# A nanobody against an AsnC family protein

The surface covered by this nanobody consisted of a helical stretch, a loop and a β-strand on an AsnC family protein from Rhodobacterales. The target sequence may represent a single domain.

Target: MRATFVQLRCKPGQTYKVAEQIMLKELHSELYSTSGDWDLLIKLYIPEDQDIGKFINEMLVDVAGVERSLTTLTFKAF

Starting nanobody: QVQLAESGGGLVQAGGSLRLSCAASGRTDNTVPMGWFRQAPGKERDFVAGIGSDGETKYYADSVKGRFTITRDNYKNTLYLQMDSLKPEDTAVYYCKGQLYDPGSYEQEVVWGQGTLVTVSS

Co-folded model of the target and the binder:
Amino acid sequence: MRATFVQLRCKPGQTYKVAEQIMLKELHSELYSTSGDWDLLIKLYIPEDQDIGKFINEMLVDVAGVERSLTTLTFKAF
Amino acid sequence: QVQLAESGGGLVQAGGSLRLSCAASGRTDNTVPMGWFRQAPGKERDFVAGIGSDGETKYYADSVKGRFTITRDNYKNTLYLQMDSLKPEDTAVYYCKGQLYDPGSYEQEVVWGQGTLVTVSS
Repeated sequence: MRATFVQLRCKPGQTYKVAEQIMLKELHSELYSTSGDWDLLIKLYIPEDQDIGKFINEMLVDVAGVERSLTTLTFKAF
Repeated sequence: QVQLAESGGGLVQAGGSLRLSCAASGRTDNTVPMGWFRQAPGKERDFVAGIGSDGETKYYADSVKGRFTITRDNYKNTLYLQMDSLKPEDTAVYYCKGQLYDPGSYEQEVVWGQGTLVTVSS
């Protein structure tokens, strides 16, 4: 099973509100606030029969505080 | 530069209907209008309705289910919100949310329209 990572850039002052909304959806494996250019890091295990883009869009569709997202696919776990 | 333009707001009595539209301008081939949010005075911007990129999967806030219908014309790249049975609590500035997609980097940027005012009188 391969992980997919999503990084979010949030509106200033809204990172924890965004994190709370994501926590309530219970779609993530792990969720962290991070330093640097991104504010949140989400680890997902997306079912193999689902469209990755659609899954992530559904997760974020009702969240107002996200300005940018970046999806990182993985190939192999060591 | 991408802009989203909302239209169709106005003043309507409770029980009435309005239809909002949101059209993308500029680099429209990478921009997908996807949702409606609203902001009442002194409140945060709240989700109203969203639609998937395929135009089929639809999402509604509990407060508008059964009264509002979101659709998108993928050919015109225009998002619509049909608002029926309007209530005074629906009074807000309605914002169109879209995503600017960068296919080379799996990065998406959220873009917002300027908003259209909907006022529902009792």

The helical stretch displayed target N57, E58, L60 and V61, the loop included target D62 to A64, and the strand ran through target E67 to L73. Residues are numbered sequentially along each chain, not by an antibody scheme, and belong to the nanobody unless marked as the target's.

All structures and binding effects were computed, not measured, and may be mistaken. Each mutant was compared with the template, the best design up to that point, beginning with the starting nanobody.

## S53->G/Y59->G/Q99->F

In CDR2, Y59 hydrogen-bonded to target E58 and lay against target E58 and V61. S53, also in CDR2, and Q99 in CDR3 only grazed target N57. The three substitutions were predicted to be severely damaging. No reliable pose emerged, so the effect could not be assigned, although Y59 had the most contact to lose.

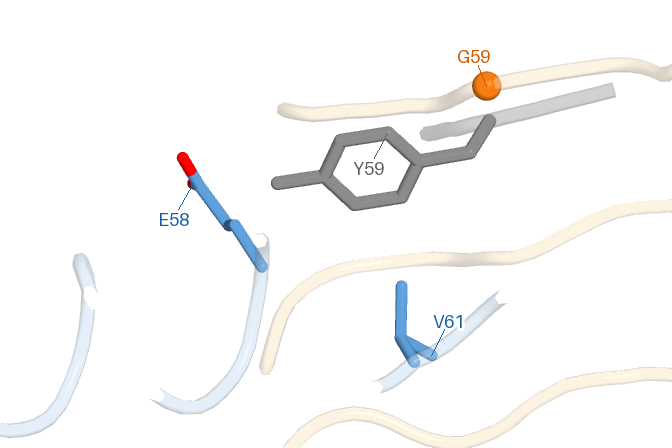
Y59->G beside target E58 and V61, with the old side chain gray, the new one orange and target residues blue. Here and below, any dashes link polar atoms that lie close in one sampled model; the text counts only contacts that most of the models share.

## Y59->A

Here alanine alone replaced the tyrosine that met target E58 and V61. Predicted affinity decreased sharply, and the pose was again uncertain. A methyl group can neither donate a hydrogen bond nor cover the area of a ring, which probably explains the loss.

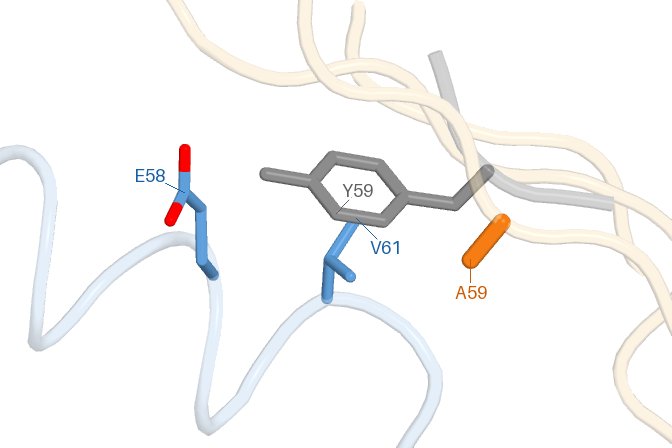
Y59->A with target E58 and V61.

## K97->H

At the base of CDR3, K97 hydrogen-bonded to the backbone of target L60 and V63. Histidine was predicted to destabilize the complex greatly. It bonded to the backbone of target V61 instead. Carbonyls at the end of a helix suit a flexible, positively charged donor, and the shorter, mostly neutral imidazole was probably a poor stand-in.

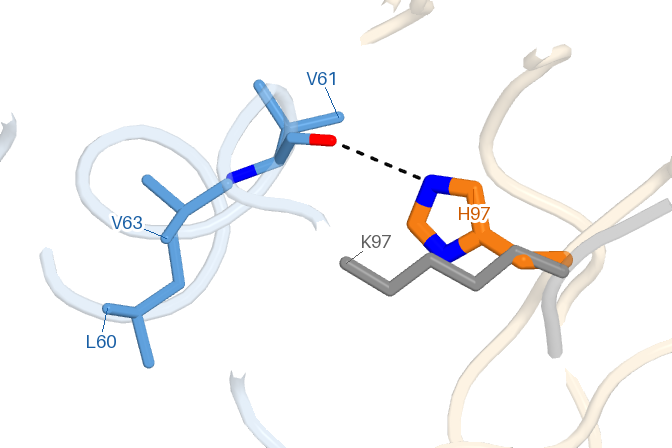
K97->H with target L60, V61 and V63.

## S105->V/E107->I

In CDR3, S105 brushed target L70 and T71, while E107 formed a salt bridge with target R68. The pair was predicted to be deleterious. V105 remained peripheral, and I107 rested on target R68 and L70. Nonpolar contact may not have repaid the lost charge pairing, though neither substitution was tested alone.

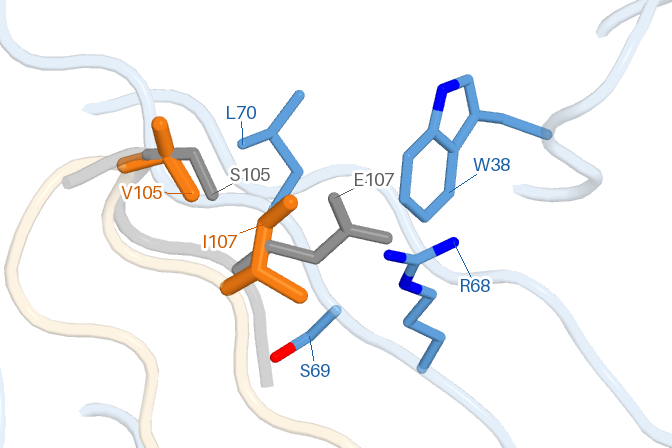
S105->V/E107->I with target W38, R68, S69 and L70.

## Y59->M/V110->N

This mutant replaced both Y59, the partner of target E58 and V61, and CDR3 residue V110, which touched target V66 and E67 and paired with the latter's backbone. A large decrease in affinity was predicted. No dependable pose was found, leaving each substitution's share unclear.

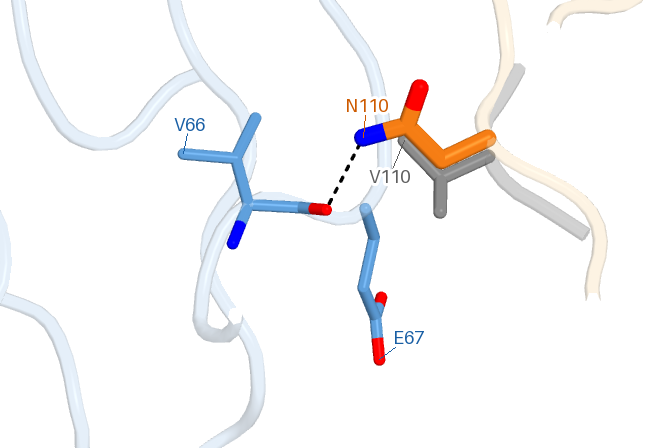
The V110->N substitution with target V66 and E67.

## Y59->V

A small, branched side chain took the place of the ring lying on target E58 and V61. The substitution was predicted to be damaging. V59 made only glancing contact with target V61 and D62, while T57 picked up a hydrogen bond to target E58. Hydrophobicity without tyrosine's reach and hydroxyl appeared insufficient.

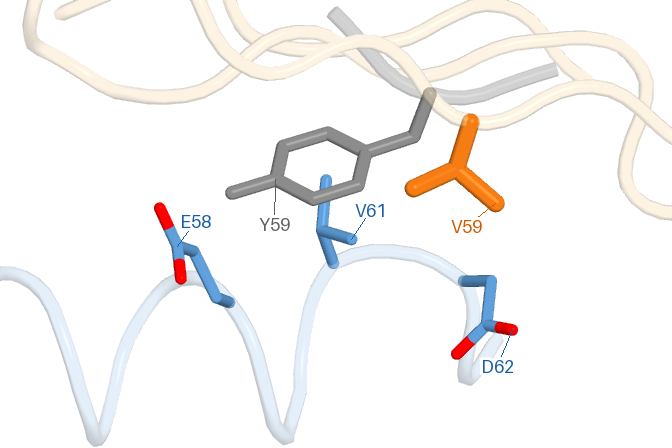
Y59->V with target E58, V61 and D62.

## G50->N

G50 in CDR2 lay just within reach of target V61. Asparagine was predicted to be strongly deleterious. It pressed against target V61, but F47 and Y59 both lost contact with that residue. The glycine probably left room for the valine, which a polar side chain then crowded.

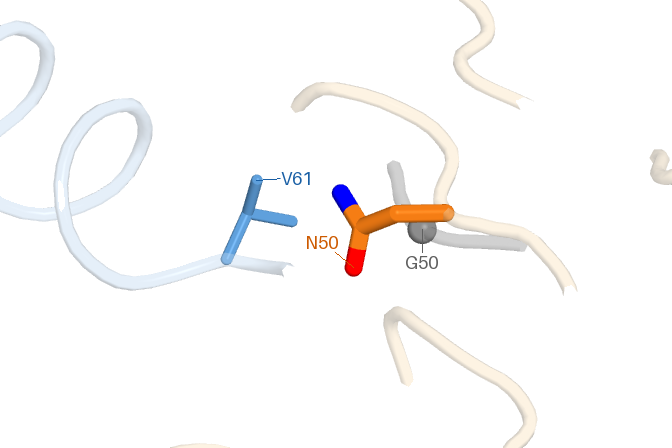
G50->N with target V61.

## V110->N

The valine beside target V66 and E67 was now replaced on its own. This was predicted to destabilize the complex. N110 kept the backbone pairing with target E67 and bonded to the backbone of target V66, while K97 traded its backbone partners, target L60 and V63, for target V61. Asparagine's polarity and weaker preference for strands may have suited the site less well.

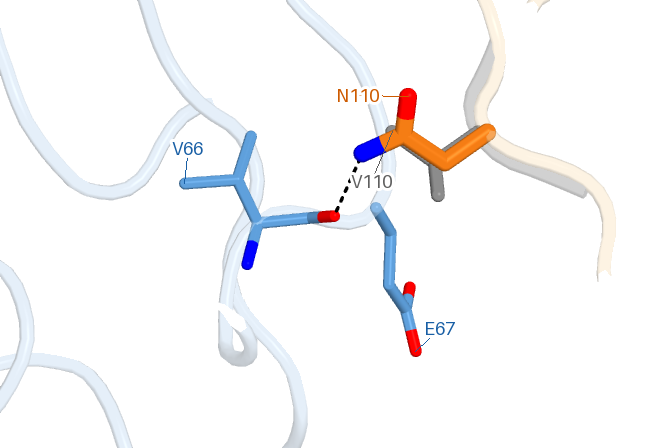
V110->N with target V66 and E67.

## K97->M

Methionine, similar in shape but uncharged, replaced the lysine bonded to the backbone of target L60 and V63. Predicted affinity decreased. M97 scarcely reached target V61, and framework residue W112 lost contact with target A64. Together with the histidine result, this suggested that lysine's charged tip mattered as well as its length.

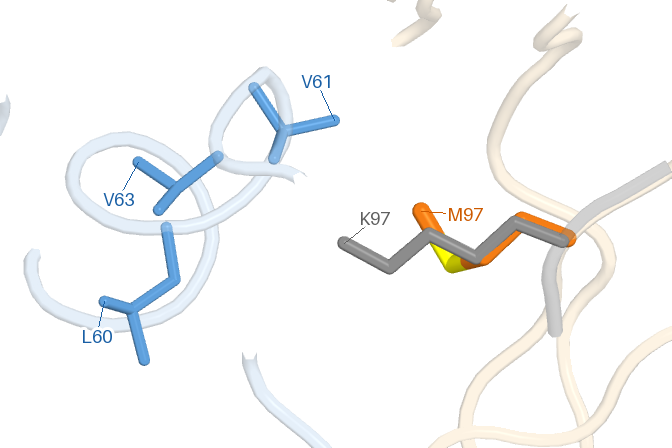
K97->M with target L60, V61 and V63.

## S53->Y/T57->V/Y106->V

S53 skimmed target N57, and T57 in CDR2 skimmed target K54 and E58. Y106 in CDR3 paired with the backbone of target T71 and lay across target T71 and L73. The combination was predicted to be damaging. Both CDR2 positions stayed marginal, while V106 kept the backbone bond but leaned on target L70. Leaving target L73 uncovered was a plausible, unisolated cause.

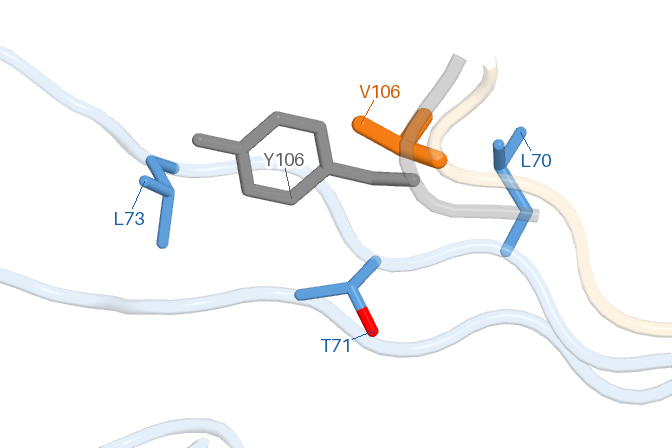
The Y106->V substitution with target L70, T71 and L73.

## V32->E/P33->L

Neither of these CDR1 residues made sustained contact with the target. Their substitution was predicted to be highly advantageous, and the mutant replaced the starting nanobody as the template.

L33 settled against target N57, E58 and V61, while E32 found no stable partner. In CDR3, Q99 gained hydrogen bonds to the side chain and backbone of target N57, and Y101 reached target G53. Removing proline's constraint may have let both loops fit the helix more closely, but the two substitutions were not separated.

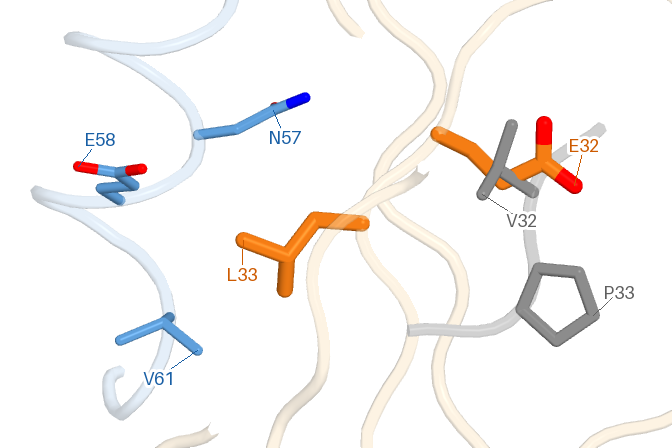
V32->E/P33->L with target N57, E58 and V61, the old binder superimposed on the new pose.

## E109->D

In the new template, E109 of CDR3 only brushed target E67. Shortening it by one methylene was predicted to destabilize the complex severely. D109 formed a salt bridge with target R68, but Q99 lost its bonds to target N57, and K97 its bond to target L60. The new ion pair may have come at the cost of CDR3's fit against the helix.

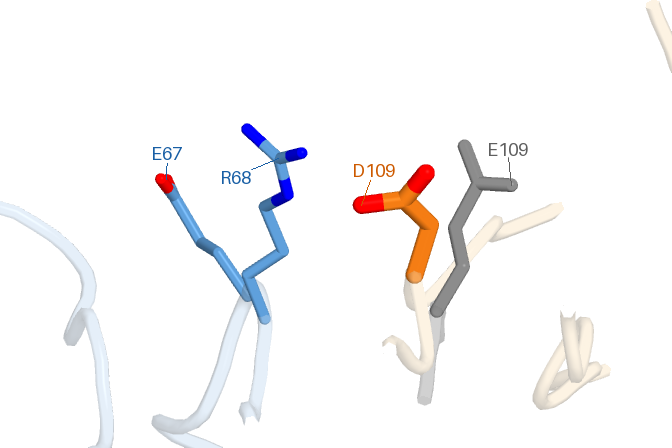
E109->D with target E67 and R68.

## Y59->H/S105->G/V110->I

Y59 still engaged target E58 and V61, S105 grazed target L70, and V110 paired with target E67. With all three replaced, predicted affinity fell steeply. H59 touched target V61 but no longer bonded to target E58, G105 made no lasting contact, and I110 kept the pairing while adding contact with target V66. L33 also slipped off target N57 and V61. The result fitted a need for tyrosine at 59, without excluding harm from the other substitutions.

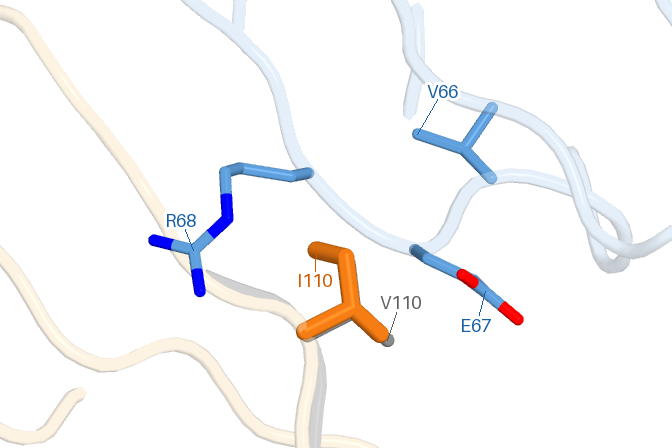
The V110->I substitution with target V66, E67 and R68.

## Y101->F/Y106->Q

Y101 rested on target G53 and I56 and hydrogen-bonded to target T71, while Y106 covered target T71 and L73. The double substitution was predicted to be very damaging. F101 had no persistent contact, and Q106 lost the backbone pairing, staying only loosely near target L70 and T71. The missing hydroxyl at 101, the polar replacement at 106, or both may have loosened this end of CDR3.

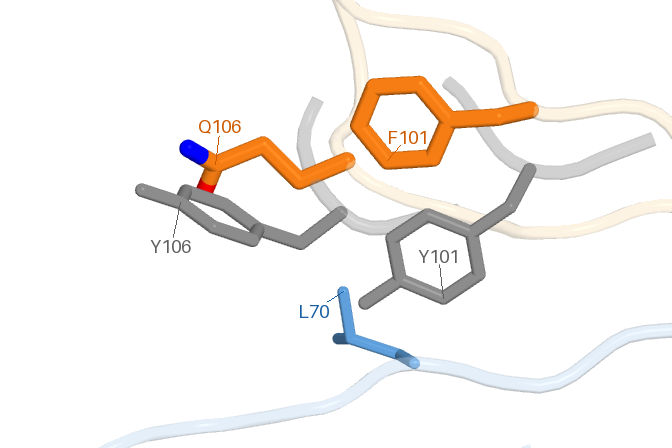
Y101->F/Y106->Q with target L70, the old binder superimposed on the new pose.

## Q108->M

Q108 in CDR3 hydrogen-bonded to target N57 and S69, and also lay against target S69 and paired with its backbone. Methionine was predicted to stabilize the complex, and this mutant became the template. M108 gave up the side-chain hydrogen bonds but kept the packing and backbone pairing, while V110 regained contact with target V66. The site, between helix and strand and near target I56 and L60, probably suited a flexible nonpolar chain better than an amide.

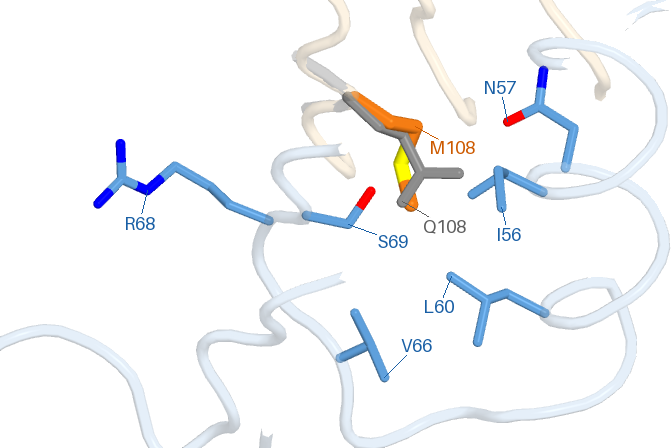
Q108->M with target I56, N57, L60, V66, R68 and S69.

## T31->R/S105->Y

The backbone of T31 in CDR1 hydrogen-bonded to target N57, and S105 lightly touched target L70. Predicted affinity decreased with the two larger residues. Neither engaged the target consistently, and Q99 lost its bond to the side chain of target N57, although E109 gained a salt bridge with target R68. The added bulk may have disturbed the neighbouring loops without supplying contact of its own.

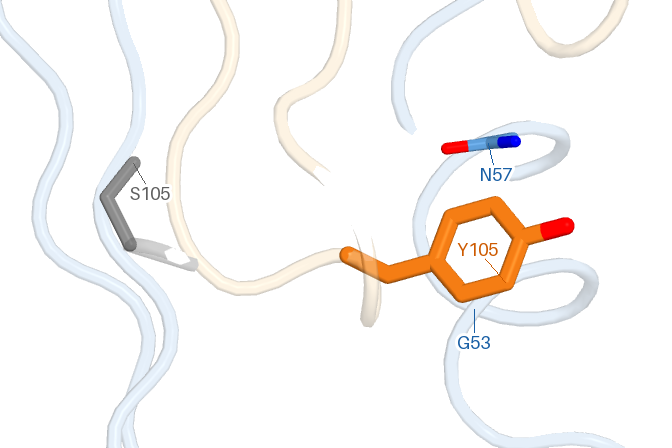
The S105->Y substitution with target G53 and N57, the old binder superimposed on the new pose.

## T31->L/L33->A/Y106->L

T31 bonded to target N57 through its backbone, L33 lay on target N57, E58 and V61, and Y106 on target T71 and L73. The combination was predicted to be beneficial and was carried forward.

L31 made no lasting contact, A33 still met target N57 and V61, and L106 preserved the tyrosine's packing and backbone pairing. E32 now touched target N57, while T57 bonded to target K54 and rested on target E58. The smaller residue at 33 may have let the helix sit closer, but no substitution could be credited individually.

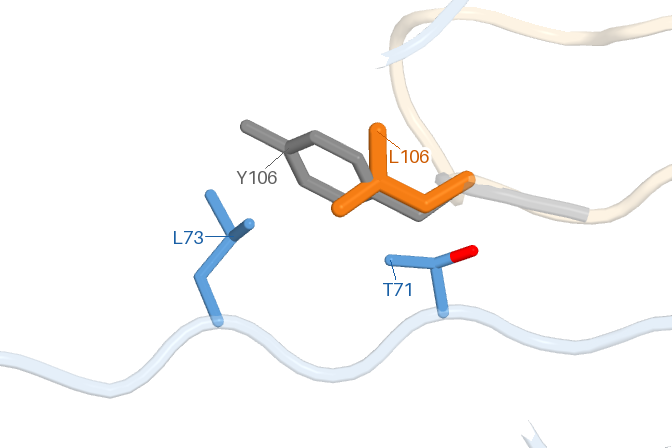
The Y106->L substitution with target T71 and L73.

## The final design

The best design carried T31->L/V32->E/P33->A/Y106->L/Q108->M. Its interface was modelled with confidence, and its predicted affinity was far above that of the starting nanobody.

Final nanobody: QVQLAESGGGLVQAGGSLRLSCAASGRTDNLEAMGWFRQAPGKERDFVAGIGSDGETKYYADSVKGRFTITRDNYKNTLYLQMDSLKPEDTAVYYCKGQLYDPGSLEMEVVWGQGTLVTVSS

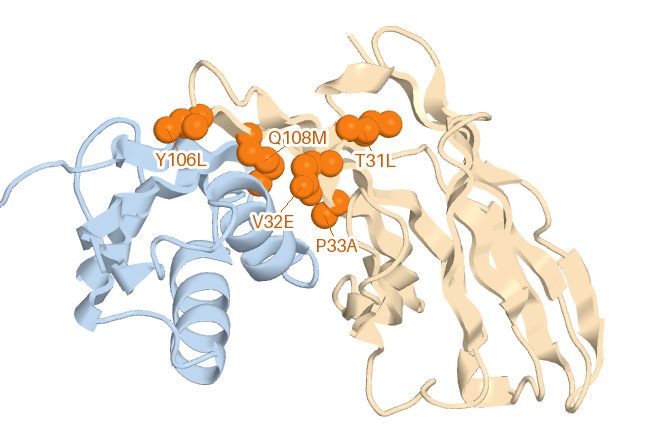
The final complex, with the target pale blue, the nanobody pale orange and side chains that differ from the start as orange spheres.

## What the target wants from a binder

Along the helix, the predictions favored tyrosine at 59 to bond to target E58 and cover target V61, glycine at 50 to leave room, and lysine at 97 to reach the backbone of target L60, V61 and V63. Leucine or alanine in place of P33, always alongside E32, accompanied a closer fit in which Q99 bonded to target N57 and Y101 met target G53. Framework residues F37, F47 and W112 covered the target loop, though they were never varied.

Along the strand, the predictions favored backbone pairing from positions 106, 108 and 110 to target T71, S69 and E67. The preferred side chains were largely nonpolar: leucine or tyrosine reaching target L73 from 106, methionine against target L60 and S69 from 108, and valine at 110.

The predictions argued against replacing Y59 or K97, against asparagine at 50 or 110, and against shortening E109. Extra salt bridges were a poor guide. Those from position 109 to target R68, and from D54 to target K54, arose only in mutants predicted to bind more weakly than their templates.